Fitting a minibinder to the helical face of a DinB-like protein

The surface covered by this binder is a patch of neighboring helices, bordered by short strands and a loop, on a DinB-like domain-containing protein from Sphingobacteriaceae. The binder is a 65-residue miniprotein that meets it with two helices, their connecting loop and a tail. All structures and outcomes here are computed predictions, with no affinity measurements to back them.

Target sequence: MTKQFEIFRKTRIFALDYIKDLTTDQLNEIPKGFNNNIIWNLAHLISTPQAVCYYRLGLPIKVDENIFNNYRNGTLPQPFVNSHQIEEIKNLLIKNIDDLEQDYIDGLFHQSKSWTTKSGIELVTIEDNLKFLIWHDGTHIGVIMAMKKLVV

Starting binder sequence: MSKSEKKKRKKLRKKLEKLLEKLEKEFKKAFKSDNDEELFPIGIAMYIVAALIAELGGPIKIFDF

Predicted structure:
């Protein structure tokens, strides 16, 4: 799994570099045709692994409950996310991969319970879930890349 | 929009729908194999194609998990 965590880290570093020159207002802007914004999509990458790997198994989440609940699937963007909150989200994007890797090494997920995505993909092992989450990051980073074209 | 423009948009949309089906197959193939480096770029590609289909009047595909 070392390779999968490397990919996970590198793709999030790519995303952070891609948006590094955007202002707080640009990160909060809801572009025409979208229902959310760049900062929502970034924070959603934090909440989804927490839901899939921790919360679903009854394990304590590794982020503030506000971040977890405000950016889960089906939520709307916050009215305004300030620069302090944005920096917190950016830091968590990398820190939570390090936490997830350490918890994996420590055997925290040995009791992984299978589930099926809405698209019909069965995820049986923790390794299946980690591979799925890399793909999931790609979909939302694709959204972020499209949104950047509309806010600059 | 003219009839000719509407016909061109529908033709392009159907081509993109076929591409999305191929990308879904590539996702499943990469997911089952050691080709994990492809999962991220397939994710980006699938979003872009789905967004283009929606712009052309097709169904909105939500990659909701």
């Amino acid at each position: 799994m070392t390779k999968q965590f490397e990919i996970f880290r590198k793709t999030r570093i790519f995303a952070l570099d891609y948006i590094k020159d955007l202002t707080t207002d640009q990160l909060n802007e809801i572009p025409k045709g979208f229902n959310n914004n760049i900062i929502w999509n970034l924070a959603h990458l934090i909440s989804t692994p927490q839901a899939v790997c921790y919360y679903r198994l009854g394990l304590p989440i590794k982020v503030d409950e506000n971040i977890f609940n405000n950016y889960r699937n089906g939520t709307l963007p916050q009215p305004f996310v300030n620069s302090h909150q944005i920096e917190e989200i950016k830091n968590l994007l990398i820190k939570n991969i390090d936490d997830l890797e350490q918890d994996y090494i420590d055997g925290l997920f040995h009791q992984s319970k299978s589930w099926t995505t809405k698209s019909g993909i069965e995820l049986v092992t923790i390794e299946d879930n980690l591979k799925f989450l890399i793909w999931h990051d790609g979909t939302h980073i694709g959204v972020i890349m499209a949104m950047k074209k509309l806010v600059v | 929009m003219s009839k000719s423009e509407k016909k061109k948009r529908k033709k392009l949309r159907k081509k993109l729908e076929k591409l999305l089906e191929k990308l879904e197959k590539e996702f499943k193939k990469a997911f089952k194999s050691d080709n994990d480096e492809e999962l991220f770029p397939i994710g980006i590609a699938m979003y872009i194609v789905a967004a283009l289909i929606a712009e052309l009047g097709g169904p909105i595909k939500i990659f909701d998990f």

Every mutation is made in the binder, and each mutant is compared with its parent, the best design up to that point.

The first mutant carries G43->A. Binder G43 lies in the second helix, where it grazes target W135, G138 and T139. The mutant underperforms the parent in silico and cannot be placed on the target with confidence. Glycine lets helices approach each other closely, so even an added methyl group may crowd this spot.

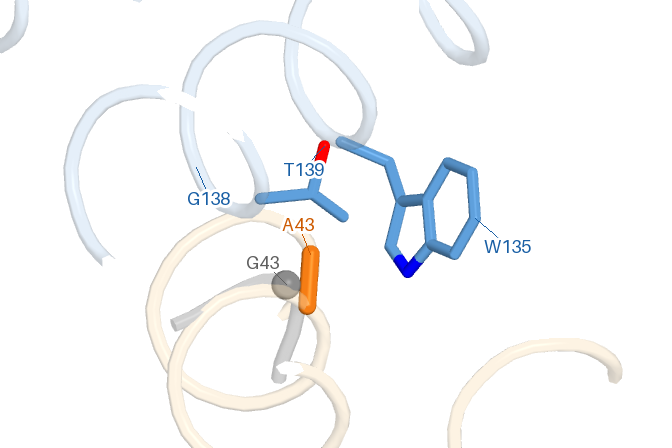
G43->A overlaid on the parent's pose, with the old residue gray, the new one orange and target W135, G138 and T139 blue. Each close-up shows one of several predicted models, with close polar atoms joined by dashes; the text follows the consensus of the predictions, so the two can differ.

Next, L39->W and F40->Y come together near the start of that helix. L39 rests against target K131 and W135, while F40 sits among target T11, F14, D137, G138 and I141. This pair underperforms, leaving no reliable model of the complex. Both side chains grow and may overfill their sites, though the blame cannot be divided.

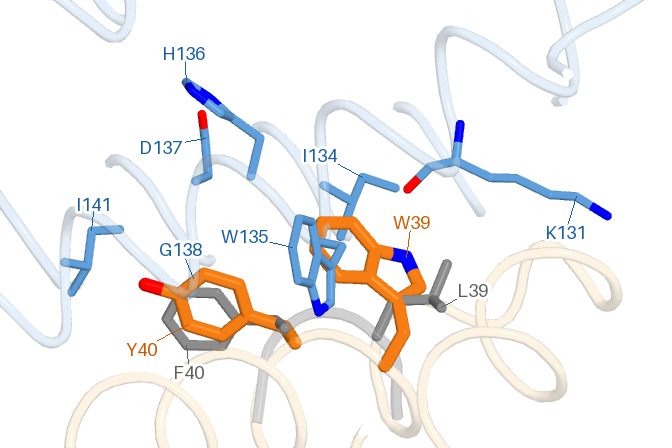
L39->W and F40->Y on the parent's pose, near target K131, W135, D137 and G138.

F40->Y alone adds just a hydroxyl to the ring lying between target F14 and G138. It too underperforms in silico, and its position is uncertain. A buried hydroxyl needs both room and a hydrogen-bond partner, and this pocket probably lacks at least one.

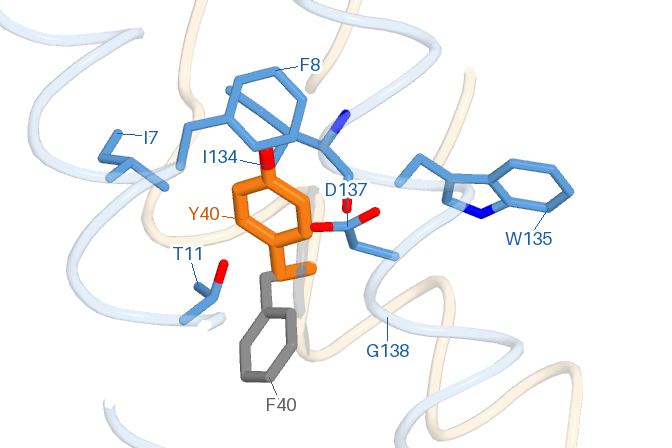
F40->Y on the parent's pose, among target I7, T11, I134 and D137.

G43->L puts a branched side chain where glycine skims target W135, G138 and T139. The result underperforms the parent, with no convincing binding mode. Leucine can bury more nonpolar surface, but only where there is space, and here there seems to be none.

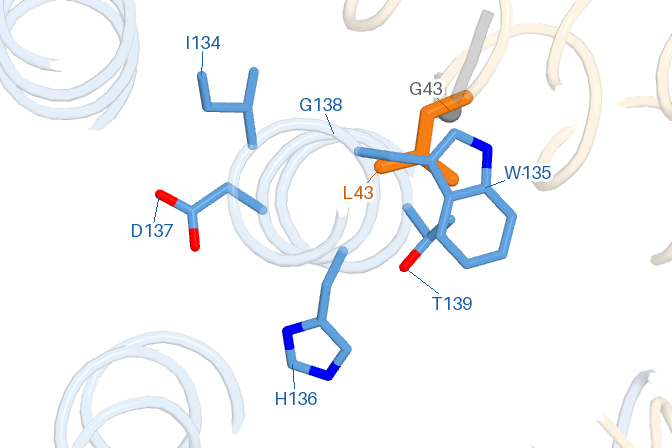
G43->L on the parent's pose, facing target W135, G138 and T139.

Another mutant combines D36->A in the connecting loop with I44->V in the second helix. D36 hydrogen-bonds to target Q4 and forms a salt bridge with target K131; I44 lies across target G138, G142 and M145. In silico, this mutant outperforms the parent by a wide margin, and both mutations are carried forward. A36 still touches target Q4 but gives up the polar links. V44 keeps its packing and backbone hydrogen bond with target G138, and binder F31 gains a backbone hydrogen bond to target K131. Smaller side chains may let the binder settle closer, although neither mutation can be credited separately.

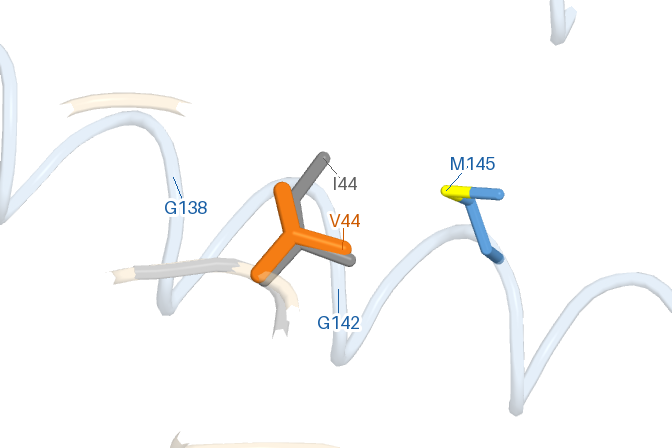
I44->V beside target G138, G142 and M145.

F27->R and F31->Y alter the first helix. F27 contacts target I121 and W135, and F31 nestles among target I121, L123, D128, K131 and F132. The mutant underperforms heavily and yields no dependable pose. Placing a charge and a hydroxyl against this largely nonpolar patch plausibly carries a cost, since polar groups must shed water to be buried.

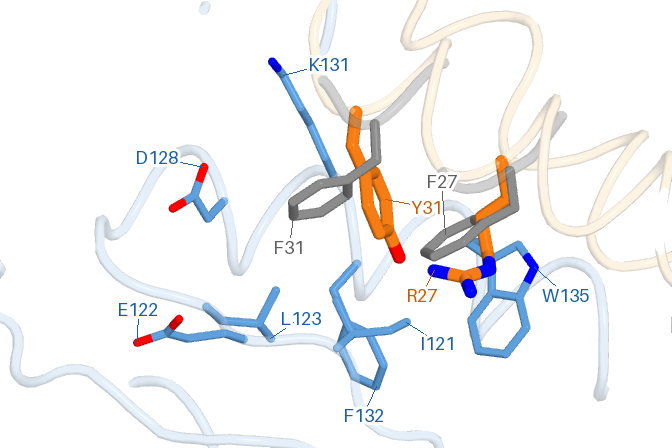
F27->R and F31->Y with target I121, L123, F132 and W135.

I48->L changes a second-helix residue that has no consistent contact with the target. The mutant outperforms in silico and becomes the parent. L48 just reaches target G142, a contact too light to explain much. Leucine's greater preference for helices may contribute.

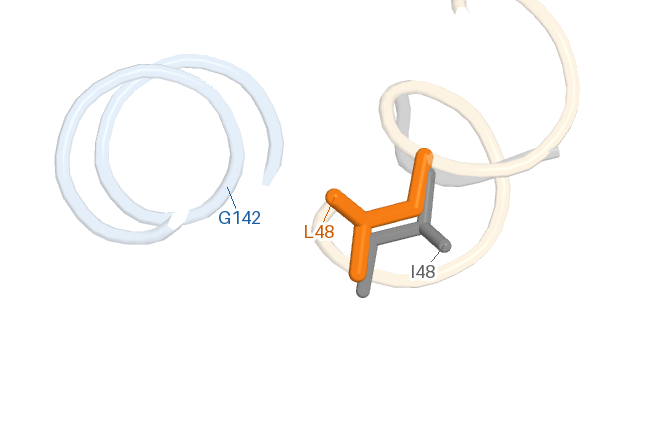
I48->L near target G142.

G43->A now returns in the updated parent, whose glycine still brushes target W135, G138 and T139. This time it underperforms by a large margin, again without a trustworthy placement. The nearby mutations have apparently made no room for a methyl group.

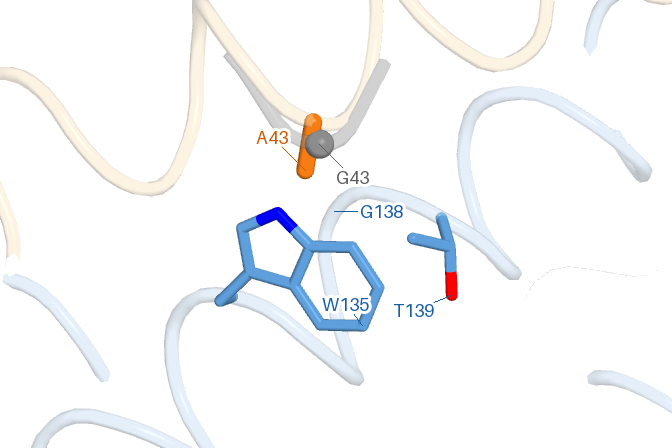
G43->A opposite target W135, G138 and T139.

E37->S shortens a loop residue that touches target I7, while F40->L removes the ring held by target T11, F14 and I141. Together they greatly underperform the parent, and the complex is poorly defined. Leucine may fill the pocket less well than a flat ring does, but the loop mutation could also matter.

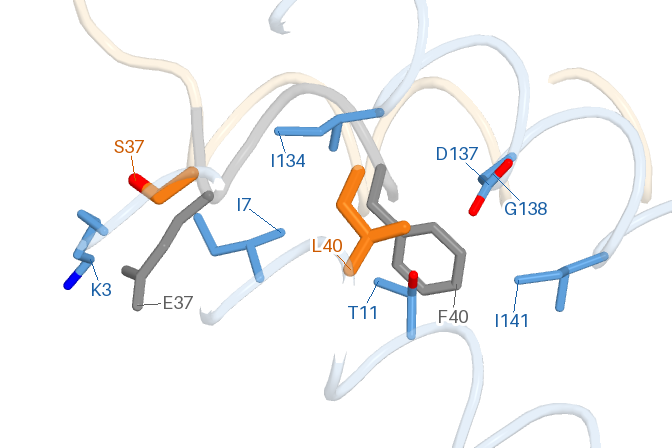
E37->S and F40->L with target K3, I7, T11 and I141.

F31->W enlarges the first-helix ring that lies against target I121, L123 and F132. In silico the mutant underperforms badly. Yet W31 touches the same target residues and retains the backbone hydrogen bond to target K131, so the contacts do not explain the loss. The larger ring may simply fit with more strain.

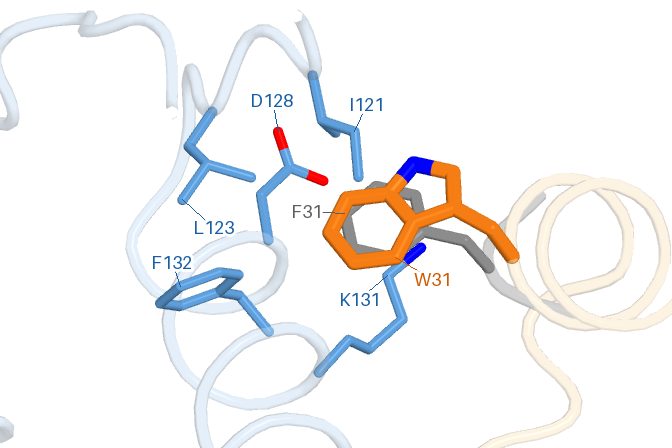
F31->W among target I121, L123, D128, K131 and F132.

F40->I is paired with F63->A. The former ring occupies the pocket beside target F14, and the latter, in the tail, leans on target W135 and T139. This combination underperforms by a long way, and no clear arrangement of the two chains emerges. Losing aromatic packing at either site could be responsible.

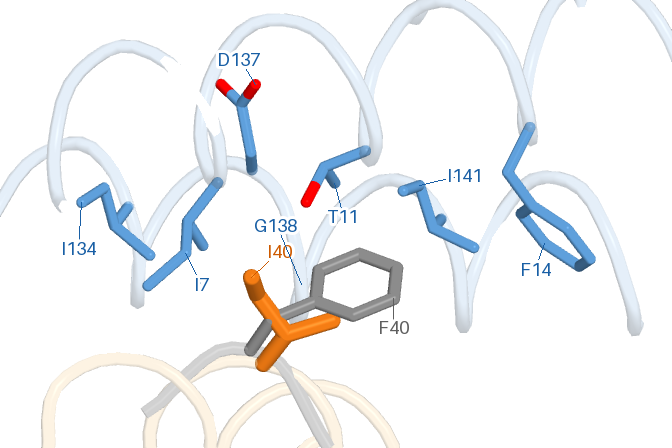
F40->I surrounded by target T11, F14, D137, G138 and I141.

L39->F and F65->L exchange residue types between helix and tail. L39 adjoins target K131 and W135, while the terminal F65 now reaches target T48, V52, W115, T117, F132 and H136. The mutant strongly underperforms in silico, with its docking left in doubt. Composition is unchanged, which suggests that the shape at each site matters more than overall hydrophobicity.

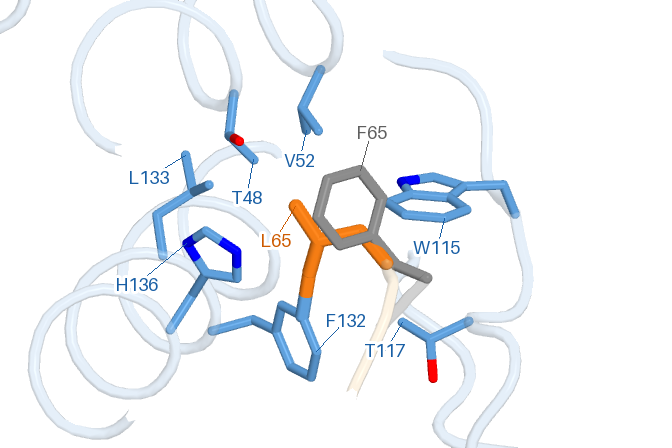
F65->L with target T48, V52, W115, F132 and H136.

F63->Y adds a hydroxyl to the tail ring resting on target W135 and T139. The mutant performs about level with the parent, which is retained. Y63 makes the same contacts, so its hydroxyl probably finds room without adding anything useful.

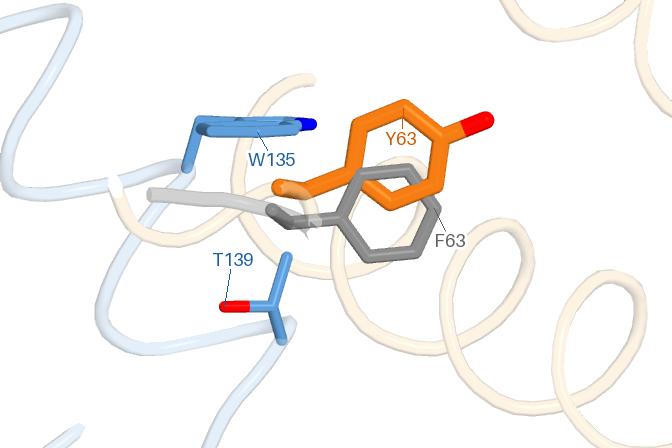
F63->Y against target W135 and T139.

F40->Y reappears alongside Y47->L. F40 fills its pocket by target F14, and Y47, farther along the second helix, covers target T139, G142 and V143. The pair underperforms severely and gives no credible complex. Tyrosine at binder position 40 was already unfavorable alone, so the effect of losing Y47 remains unknown.

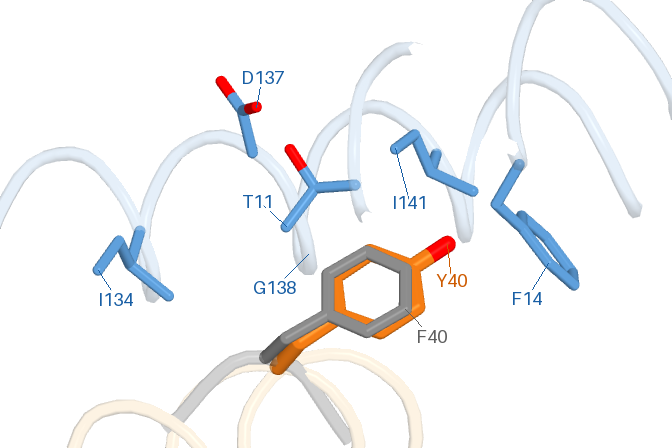
F40->Y on the parent's pose, with target T11, F14, D137 and I141.

D34->E lengthens a loop residue with no steady target partner, and I42->A trims a second-helix residue that only brushes target W135. In silico this mutant underperforms sharply, and its pose is unresolved. Direct contacts offer little explanation; the original residues may help hold the binder's own loop and helices in shape.

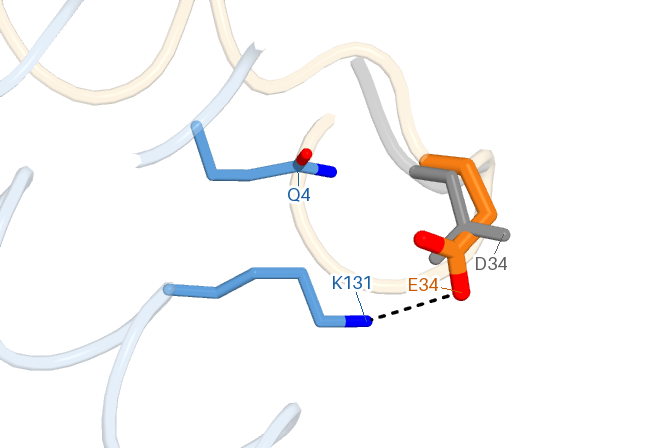
D34->E shown with target Q4 and K131.

L39->M substitutes a longer, unbranched chain for the leucine against target K131 and W135. The mutant underperforms the parent by a wide margin. M39 keeps those neighbors and adds target I134, and binder D64 picks up target K118, but binder F31 loses target F132. Methionine may nudge the first helix out of its seat, a reminder that new contacts need not mean a better fit.

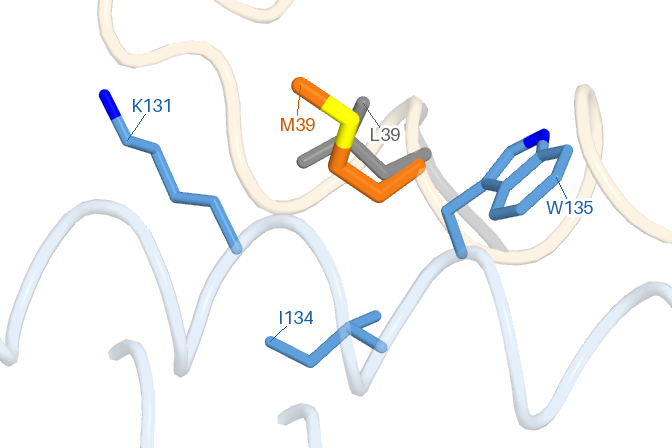
L39->M beside target K131, I134 and W135.

F31->V removes the ring lying on target I121, L123 and F132, while G43->H introduces one at the close approach to target G138. This mutant greatly underperforms and finds no well-supported position. A cavity at the first site and a clash at the second are both plausible.

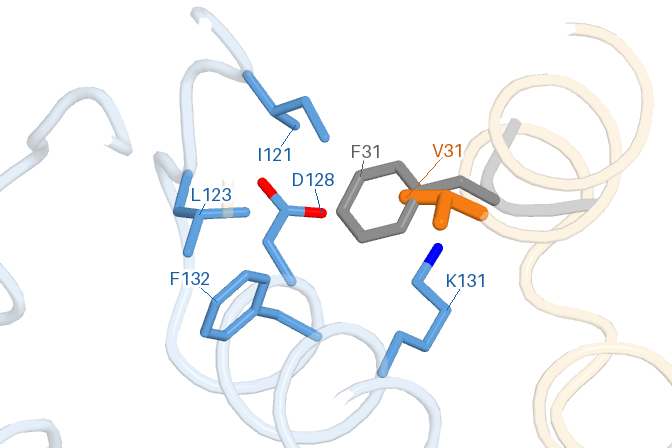
F31->V on the parent's pose, near target I121, L123, K131 and F132.

M46->Q and F65->D replace nonpolar residues with polar ones. M46, in the second helix, presses on target W135, and F65 lies in the patch that includes target V52, W115, F132 and H136. The mutant outperforms the parent in silico, and both mutations are kept. Q46 hydrogen-bonds to target W135. D65 moves beside target N73 and hydrogen-bonds to target H44, H136 and H140, while binder D64 gains hydrogen bonds to target T117 and the backbone of target K118. A carboxylate suits a cluster of histidines, so the tail probably benefits from this polar network, though the share due to Q46 cannot be separated.

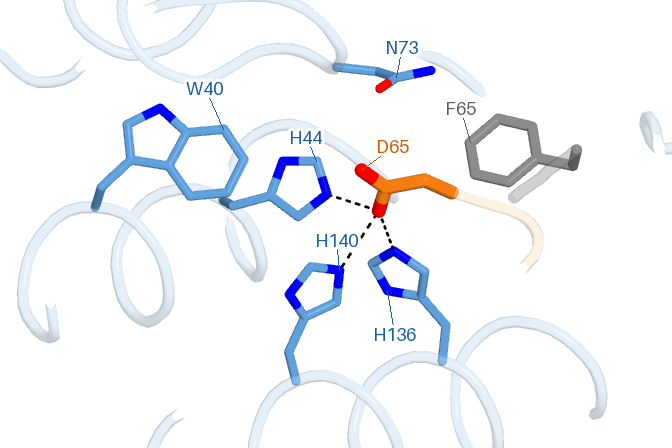
F65->D with the parent laid onto the new pose, near target H44, N73, H136 and H140.

This last mutant is the best design overall. It carries D36->A, I44->V, M46->Q, I48->L and F65->D, far outperforms the starting binder in silico, and has a confidently predicted interface.

Final binder sequence: MSKSEKKKRKKLRKKLEKLLEKLEKEFKKAFKSDNAEELFPIGVAQYLVAALIAELGGPIKIFDD

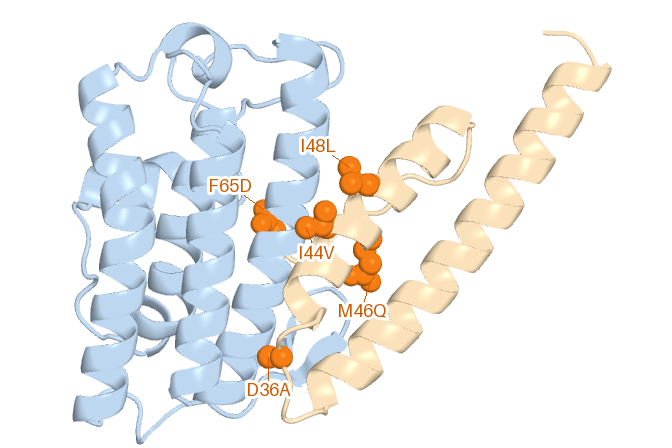
The whole final complex, with the target pale blue, the binder pale orange and side chains that differ from the start as orange spheres.

Against this target, the predictions favor a closely fitted nonpolar core. Binder F27 and F31 cover the patch around target I121, binder L39 lies against target K131 and W135, and binder F40 fills the pocket between target F14 and G138. Single mutations support phenylalanine at binder positions 31 and 40 and leucine at 39, where even similar residues fare worse. Along target G138 to G142, the favored binder helix has glycine at 43, valine at 44 and leucine at 48, with Y47 lying alongside.

Around that core, the predictions favor polar groups with definite partners: binder Q46 with target W135, binder D64 with target T117 to S119, and binder D65 with the target's histidines. Binder position 63 accepts phenylalanine or tyrosine. The changes to avoid are any side chain at binder position 43, a hydroxyl at 40, a larger ring at 31 and a flexible methionine at 39.